The target was the cobaltochelatase subunit CobS: MIKVAALTRKGFIAGDISSVMSPRTVIHWAENSQIFKDVGYSFRVTFLNKCDDVEKNTIAEYYQRCFGEDLPESLINIQI

The starting antibody Fv, with its heavy chain (HC) and light chain (LC) each numbered sequentially, was: VH: QVQLQESGAEVMKPGASVKISCKATGYTFTDHNMEWVKQRPGHGLEWIGEIIPPVGRTYYNEKFKGKATFTADTSSNTAYMQLSSLTSEDSAVYYCARDSGVLDYWGQGTTLTVSS VL: DIELTQSPATLSVTPGDSVSLSCRASQSVDDNLHWYQQKSHESPRLLIKYASTLQSGIPSRFSGSGSGTDFTLSINSVETEDFGMYFCQQNYASPLTFGGGTKLEIK

Predicted starting complex, target first:
Amino acid sequence: MIKVAALTRKGFIAGDISSVMSPRTVIHWAENSQIFKDVGYSFRVTFLNKCDDVEKNTIAEYYQRCFGEDLPESLINIQI
Amino acid sequence: QVQLQESGAEVMKPGASVKISCKATGYTFTDHNMEWVKQRPGHGLEWIGEIIPPVGRTYYNEKFKGKATFTADTSSNTAYMQLSSLTSEDSAVYYCARDSGVLDYWGQGTTLTVSS
Amino acid sequence: DIELTQSPATLSVTPGDSVSLSCRASQSVDDNLHWYQQKSHESPRLLIKYASTLQSGIPSRFSGSGSGTDFTLSINSVETEDFGMYFCQQNYASPLTFGGGTKLEIK
């Protein structure tokens, strides 16, 4: 989680994205991961979903780089 | 175009409860948190808390725990804030605001007046 | 709670003047500091996000700078529609907090 937050800050400074994962957001992500038992889904609902659409693939790649797996097409998100 | 439409002004008696609505249009309601903010003259802007609509997860400012309760109805794209046990200190303008990493769109405000 | 202190409380200027508004945080908020304008009887409007990024649709005479604890909103050549209240806000940590505001008024 901390590595993903560092990548978002680096990407923001470089001008690649317009969102930064704050300590508040990392704490919420960790709490939601414990509640939902799904780190990838929790990343989507806590941070990724509200990011700019054109930047979402870049931000999802930060997650994939740190966790070594693709974000699932969130079947849980589709339920809504 | 993103729009947040709040319910109309309310006049309430002390001890009552009120439910303020915030209807969202122009974006995917379940992609963004909904934030609630209180504004009184001389007290500035105070964050009340937020809700994550798809999952119903809520975060409250400790100052407003027990006062405010958030819900959301994803079938009508509407967020709600209930304020309980109203006192004159609850007289304020209440805003909903969309969270995109920042509060980028705000409702028009709901004026609440609590008087006997 | 992270306290945001804005100064000055009131700033009286003539249209065409350039001004700077200060926001100071009680602890570092990195770049998680945002600026809003609120005109009389209106909702707040986002001007600057993440200290220095201009929101879409906001005139280029507005700019932001700073990081950590000291932040500045600058208005180059104030126009008559710019008079009103200006608030800084942080979302680095819970609870979200706002500064007390700076009133920009006509001299």

All structures and effects described here were predicted computationally and assessed at the binding interface, not measured.

## Trial 1: LC S94D

LC Ser94, in CDR-L3, formed a hydrogen bond with target Arg24 and was mutated to aspartate. Relative to the starting design, LC S94D was predicted to bind more strongly. The aspartate lay against target Arg24, formed a salt bridge with it and added a hydrogen bond to target His28. A carboxylate probably suited this helical surface better than a hydroxyl because it could complement the arginine's charge while reaching a second polar partner. The variant became the running best.

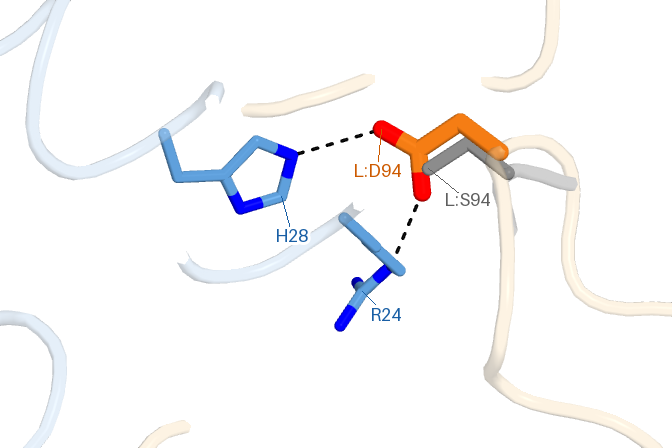
LC S94D is shown with target Arg24 and His28, with the old side chain in gray, the new one in orange and target residues in blue. Each close-up shows one of several predicted models, with close polar atoms joined by dashes; the text goes by what most predictions agree on, which may be fewer bonds.

## Trial 2: HC N33D, LC N32Y and LC D94S

HC Asn33 (CDR-H1) grazed target Val45 and Lys50, LC Asn32 (CDR-L1) grazed target Ser22 and Pro23, and LC Asp94 engaged target Arg24 and His28. Together, the three mutations lowered predicted affinity and were discarded. HC Asp33 formed a salt bridge with target Lys50, while LC Tyr32 covered target Val20 through Pro23 and hydrogen-bonded to the Met21 backbone. LC Ser94 retained only a hydrogen bond to target Arg24. Undoing the gain from trial 1 may have outweighed the new contacts, although the effects could not be separated.

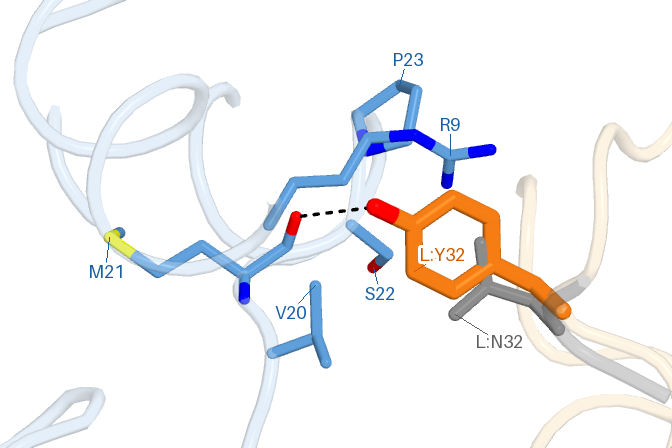
LC N32Y is shown with target Arg9 and Val20 through Pro23.

## Trial 3: HC S100F

HC Ser100, in CDR-H3, made only marginal contact with target Ser19 and Lys50. The computed result for HC S100F was a loss in affinity. The phenylalanine packed against target Lys50, but HC Asp31 lost its backbone hydrogen bond to that residue and HC Val55 lost contact with target Tyr41. The bulky ring may have displaced neighboring parts of the heavy chain. The running best was unchanged.

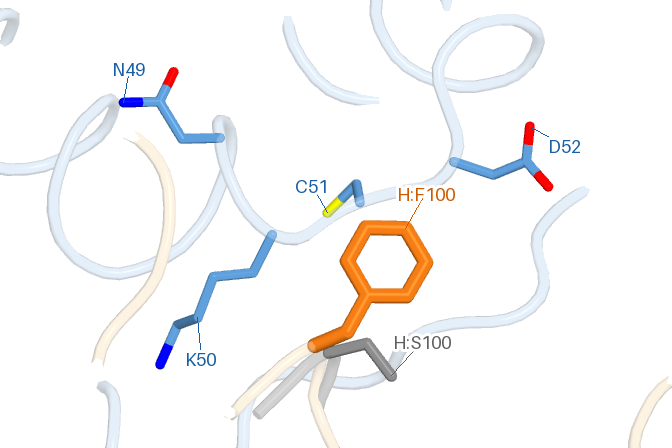
HC S100F is shown with target Asn49, Lys50, Cys51 and Asp52.

## Trial 4: LC D94K

LC Asp94, which paired with target Arg24 and hydrogen-bonded to target His28, was replaced by lysine. With LC D94K, predicted affinity fell sharply. The variant could not be placed reliably on the target, so no new contacts were assigned. The likely cause was charge reversal, which would remove the salt bridge and bring a cation up to target Arg24. LC Asp94 was retained.

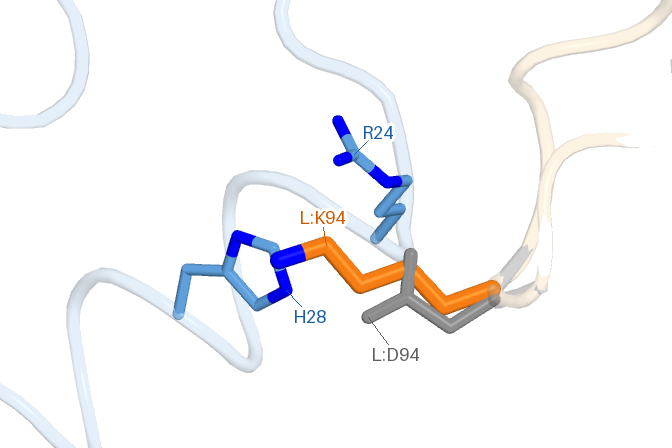
LC D94K is shown with target Arg24 and His28, with the variant superimposed on the earlier design's pose.

## Trial 5: HC Y59S, LC T53F and LC N91L

HC Tyr59 (CDR-H2) packed against target His28 and hydrogen-bonded to target Asn32. LC Thr53 (CDR-L2) skimmed target Phe12, and LC Asn91 (CDR-L3) made a backbone hydrogen bond to target Ser22. In the triple variant, the modelled hold on the target was weaker. LC Phe53 packed against target Phe12, and HC Asp99 gained a salt bridge with target Arg24. However, HC Ser59 had no consistent contact, LC Leu91 only brushed target Ser22 and Arg24, and HC Val55 lost target Tyr41. The lost tyrosine packing and hydrogen bonds plausibly outweighed the additions, though no mutation was isolated. None was kept.

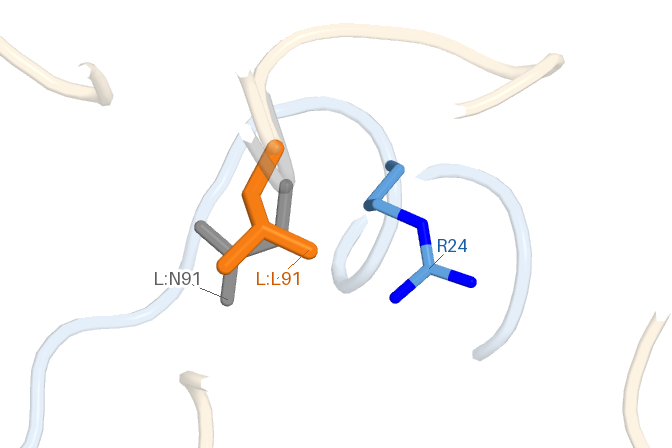
LC N91L is shown with target Arg24.

## Trial 6: HC S100G and LC D94S

HC Ser100 lay at the margin of target Ser19 and Lys50, while LC Asp94 bridged target Arg24 and His28. The pair of mutations appeared to diminish predicted affinity and was not adopted. HC Gly100 made only faint contact with target Arg24 and Lys50, and LC Ser94 again offered just a hydrogen bond to target Arg24. Given trial 1, loss of the aspartate could have explained the result, leaving the glycine's effect unknown.

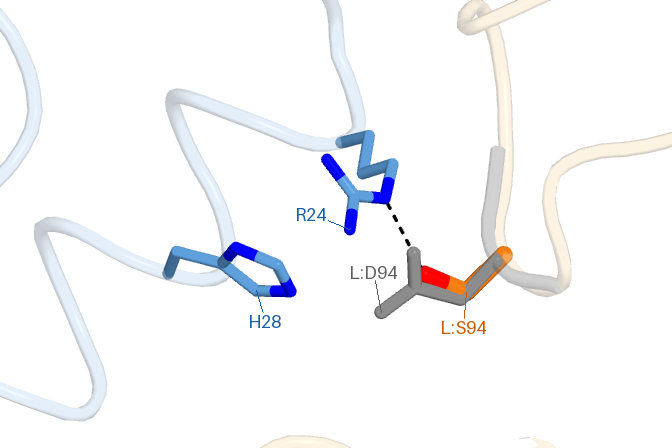
LC D94S is shown with target Arg24 and His28.

## Trial 7: HC T30K

HC Thr30, in CDR-H1, only brushed target Asn49. Compared with the running best, HC T30K was predicted to be about equivalent. The lysine found no consistent partner, although elsewhere LC Thr53 came to rest against target Phe12. This position probably lay too near the edge of the interface for the added charge to matter. The mutation was not carried forward.

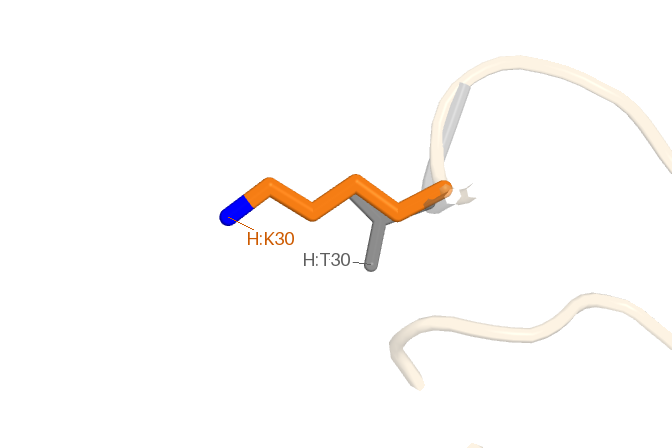
HC T30K is shown, with no target residue close enough to be drawn.

## Trial 8: HC R57Y, LC D31E and LC D94R

HC Arg57 (CDR-H2) formed a salt bridge with target Glu31, hydrogen-bonded to target Asn32 and packed against target Ile35. LC Asp31 (CDR-L1) paired with target Arg9, and LC Asp94 with target Arg24. The combined mutations greatly lowered predicted affinity, and no reliable binding arrangement emerged. LC D31E conserved charge, whereas HC R57Y removed a charge and LC D94R reversed one. The latter two were therefore the likelier causes, although their contributions were unresolved. All three were discarded.

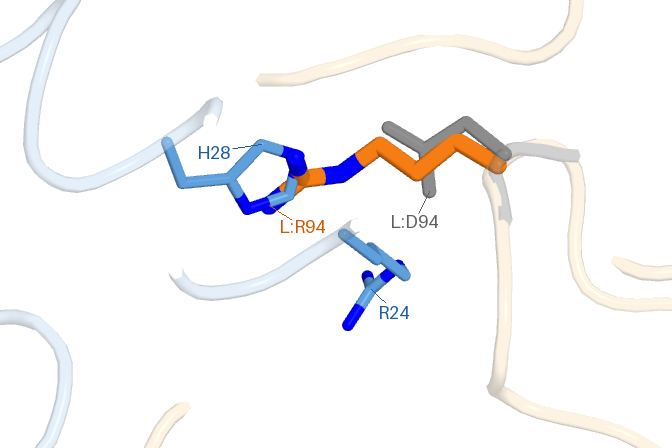
LC D94R is shown with target Arg24 and His28, with the variant superimposed on the earlier design's pose.

## Trial 9: HC P54A and HC G101N

HC Pro54 (CDR-H2) had no consistent target contact, and HC Gly101 (CDR-H3) only grazed target Lys50. For this pair, the prediction indicated a gain in affinity. HC Ala54 likewise lacked a partner, but HC Asn101 hydrogen-bonded to target Ser19 and packed against Ser19, Phe47 and Lys50. LC Tyr50 also gained a hydrogen bond to the target Val20 backbone. A compact polar side chain may have filled space that glycine left empty, although an effect of removing the proline could not be excluded. Both mutations entered the running best.

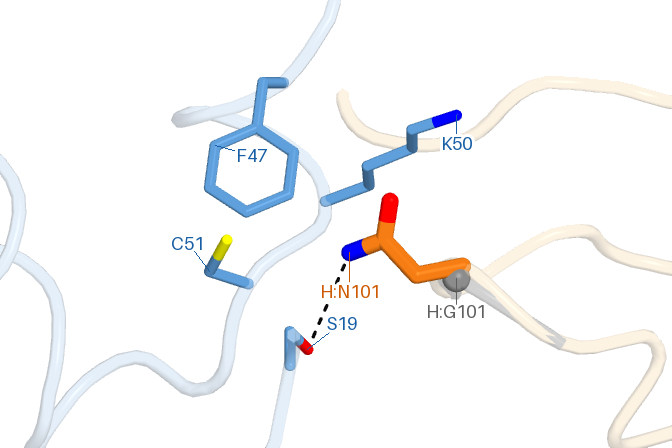
HC G101N is shown with target Ser19, Phe47, Lys50 and Cys51.

## Trial 10: HC D31G and HC V55L

HC Asp31 (CDR-H1) packed against target Asn49, shared a backbone hydrogen bond with target Lys50 and formed a salt bridge with target Lys56, while lying near the like-charged target Asp53. HC Val55 (CDR-H2) rested on target Phe36 and Tyr41. With both mutations, computed affinity fell. HC Leu55 extended its packing to target Asn32 and Val45, but HC Gly31 kept only glancing contact with target Asn49 and Lys50. HC Asn101 gained a hydrogen bond to target Lys50, and LC Tyr50 lost its bond to target Val20. Losing the aspartate's contacts may have cost more than the leucine supplied, but neither mutation was tested alone. Neither was kept.

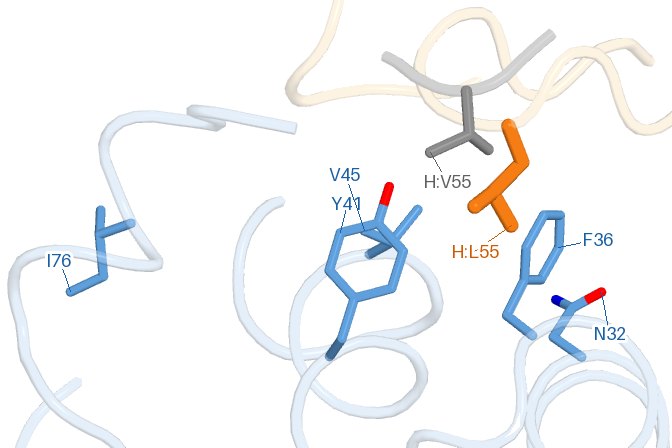
HC V55L is shown with target Asn32, Phe36, Tyr41, Val45 and Ile76.

## Trial 11: HC V55N

HC Val55, which contacted the rings of target Phe36 and Tyr41, was mutated to asparagine. In this variant, the predicted hold on the target was essentially unchanged. HC Asn55 still packed against target Phe36 and now hydrogen-bonded to target Tyr41, while HC Asp31 lost its backbone bond to target Lys50. Exchanging nonpolar contact for a hydrogen bond appeared to be a roughly even trade. The running best kept valine.

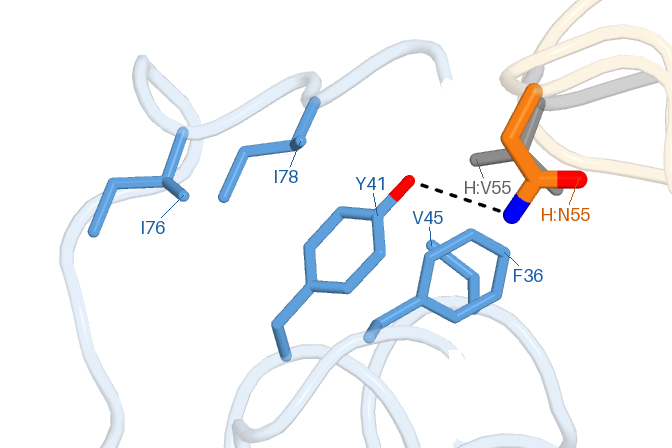
HC V55N is shown with target Phe36, Tyr41, Val45, Ile76 and Ile78.

## Trial 12: LC D94R

LC Asp94, the partner of target Arg24 and His28, was changed to arginine with no accompanying mutation. LC D94R appeared to diminish predicted affinity severely and was rejected. The arginine lay against target Arg24 and His28 and reached a salt bridge with target Glu31, while HC Asp31 lost its salt bridge to target Lys56. As with lysine, placing a positive charge beside target Arg24 was the probable cause, and the new ion pair evidently did not compensate.

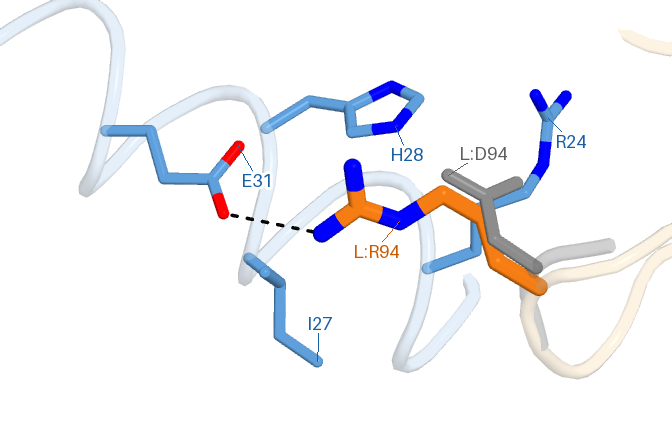
LC D94R is shown with target Arg24, Ile27, His28 and Glu31.

## Trial 13: HC A54R and LC Y92R

HC Ala54 had no consistent partner, while LC Tyr92 (CDR-L3) packed against target Pro23 and shared a backbone hydrogen bond with target Arg24. Against the running best, the double variant was predicted to be roughly equivalent. HC Arg54 only skimmed target Tyr41, Val45 and Asn49, and LC Arg92 preserved both of the tyrosine's interactions. A backbone bond needs no particular side chain, and the arginine's aliphatic stem could plausibly replace the ring against proline. Neither mutation was adopted.

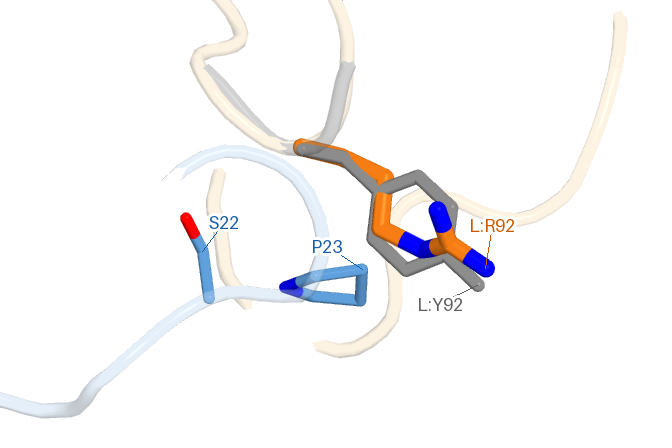
LC Y92R is shown with target Ser22 and Pro23.

## Trial 14: HC H32Y

HC His32, in CDR-H1, packed against target Lys50. HC H32Y left computed affinity about the same. The tyrosine maintained that packing, suggesting that either ring could lie along the lysine. HC Asn101 gained a hydrogen bond to target Lys50, while HC Asp31 lost its backbone bond to Lys50 and its salt bridge with target Lys56. The contacts did not clearly explain why these losses cost so little. Histidine was retained.

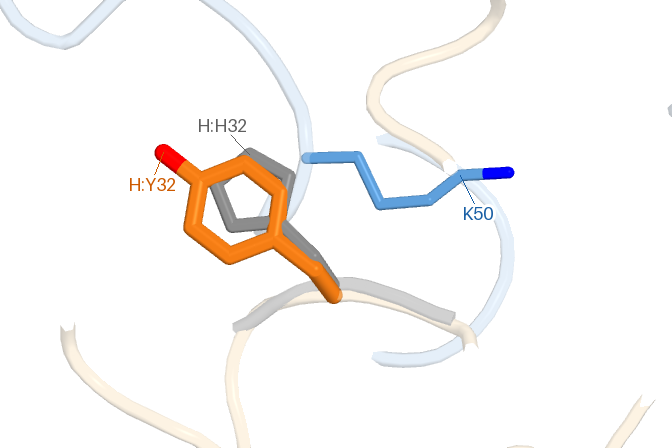
HC H32Y is shown with target Lys50.

## Trial 15: HC V55N, LC N32Y and LC A93L

HC Val55 rested on target Phe36 and Tyr41, LC Asn32 grazed target Arg9, Ser22 and Pro23, and LC Ala93 (CDR-L3) grazed target Arg24. The modelled result for the three mutations was a gain in affinity, and all were carried forward. LC Tyr32 covered target Val20 through Pro23 and hydrogen-bonded to target Arg9 and the Met21 backbone. LC Leu93 only brushed target Pro23, Arg24 and Ile27. HC Asn55 repeated its contacts from trial 11, and HC Asp31 again lost its backbone bond to target Lys50.

Because HC V55N alone had been neutral, the light-chain mutations were the likelier source. The contacts pointed to the tyrosine, whose ring and hydroxyl could both engage this surface, but it was never isolated. Unlike in trial 2, it was accompanied here by LC Asp94.

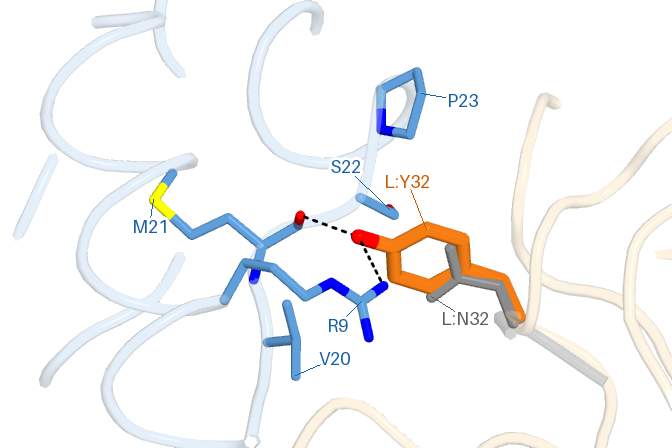
LC N32Y is shown with target Arg9 and Val20 through Pro23.

## Final design and target preferences

The best design overall was that of trial 15: VH: QVQLQESGAEVMKPGASVKISCKATGYTFTDHNMEWVKQRPGHGLEWIGEIIPANGRTYYNEKFKGKATFTADTSSNTAYMQLSSLTSEDSAVYYCARDSNVLDYWGQGTTLTVSS VL: DIELTQSPATLSVTPGDSVSLSCRASQSVDDYLHWYQQKSHESPRLLIKYASTLQSGIPSRFSGSGSGTDFTLSINSVETEDFGMYFCQQNYLDPLTFGGGTKLEIK

It carried HC P54A, V55N and G101N with LC N32Y, A93L and S94D. It was predicted to bind far more strongly than the starting design, with moderate confidence in the modelled interface.

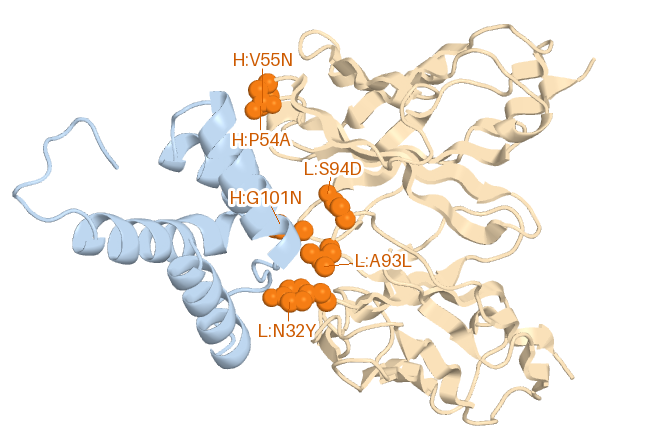
The whole final complex is shown with the target in pale blue, the binder in pale orange and side chains that differ from the start as orange spheres.

The predictions most clearly favored an acidic residue at LC position 94, facing target Arg24 and His28. HC Glu50 also paired with target Arg24, and other basic target residues met acidic partners: Arg9 with LC Asp31, Lys50 with HC Asp99, and Lys56 with HC Asp31. Target Glu31 was matched by HC Arg57.

Favored designs also covered target Ser19 through Pro23 with side chains able both to pack and to hydrogen-bond, namely LC Tyr32, LC Tyr50 and HC Asn101. HC Tyr59 did the same at target His28 and Asn32. These roles were inferred from contacts and combined mutations. HC positions 30, 32, 54 and 55 and LC position 92 tolerated substitution, with valine or asparagine serving against target Phe36 and Tyr41.

The predictions strongly disfavored lysine or arginine at LC position 94, and also disfavored phenylalanine at HC position 100. They argued against giving up established charge pairs or the contacts of HC Tyr59 in exchange for extra packing elsewhere.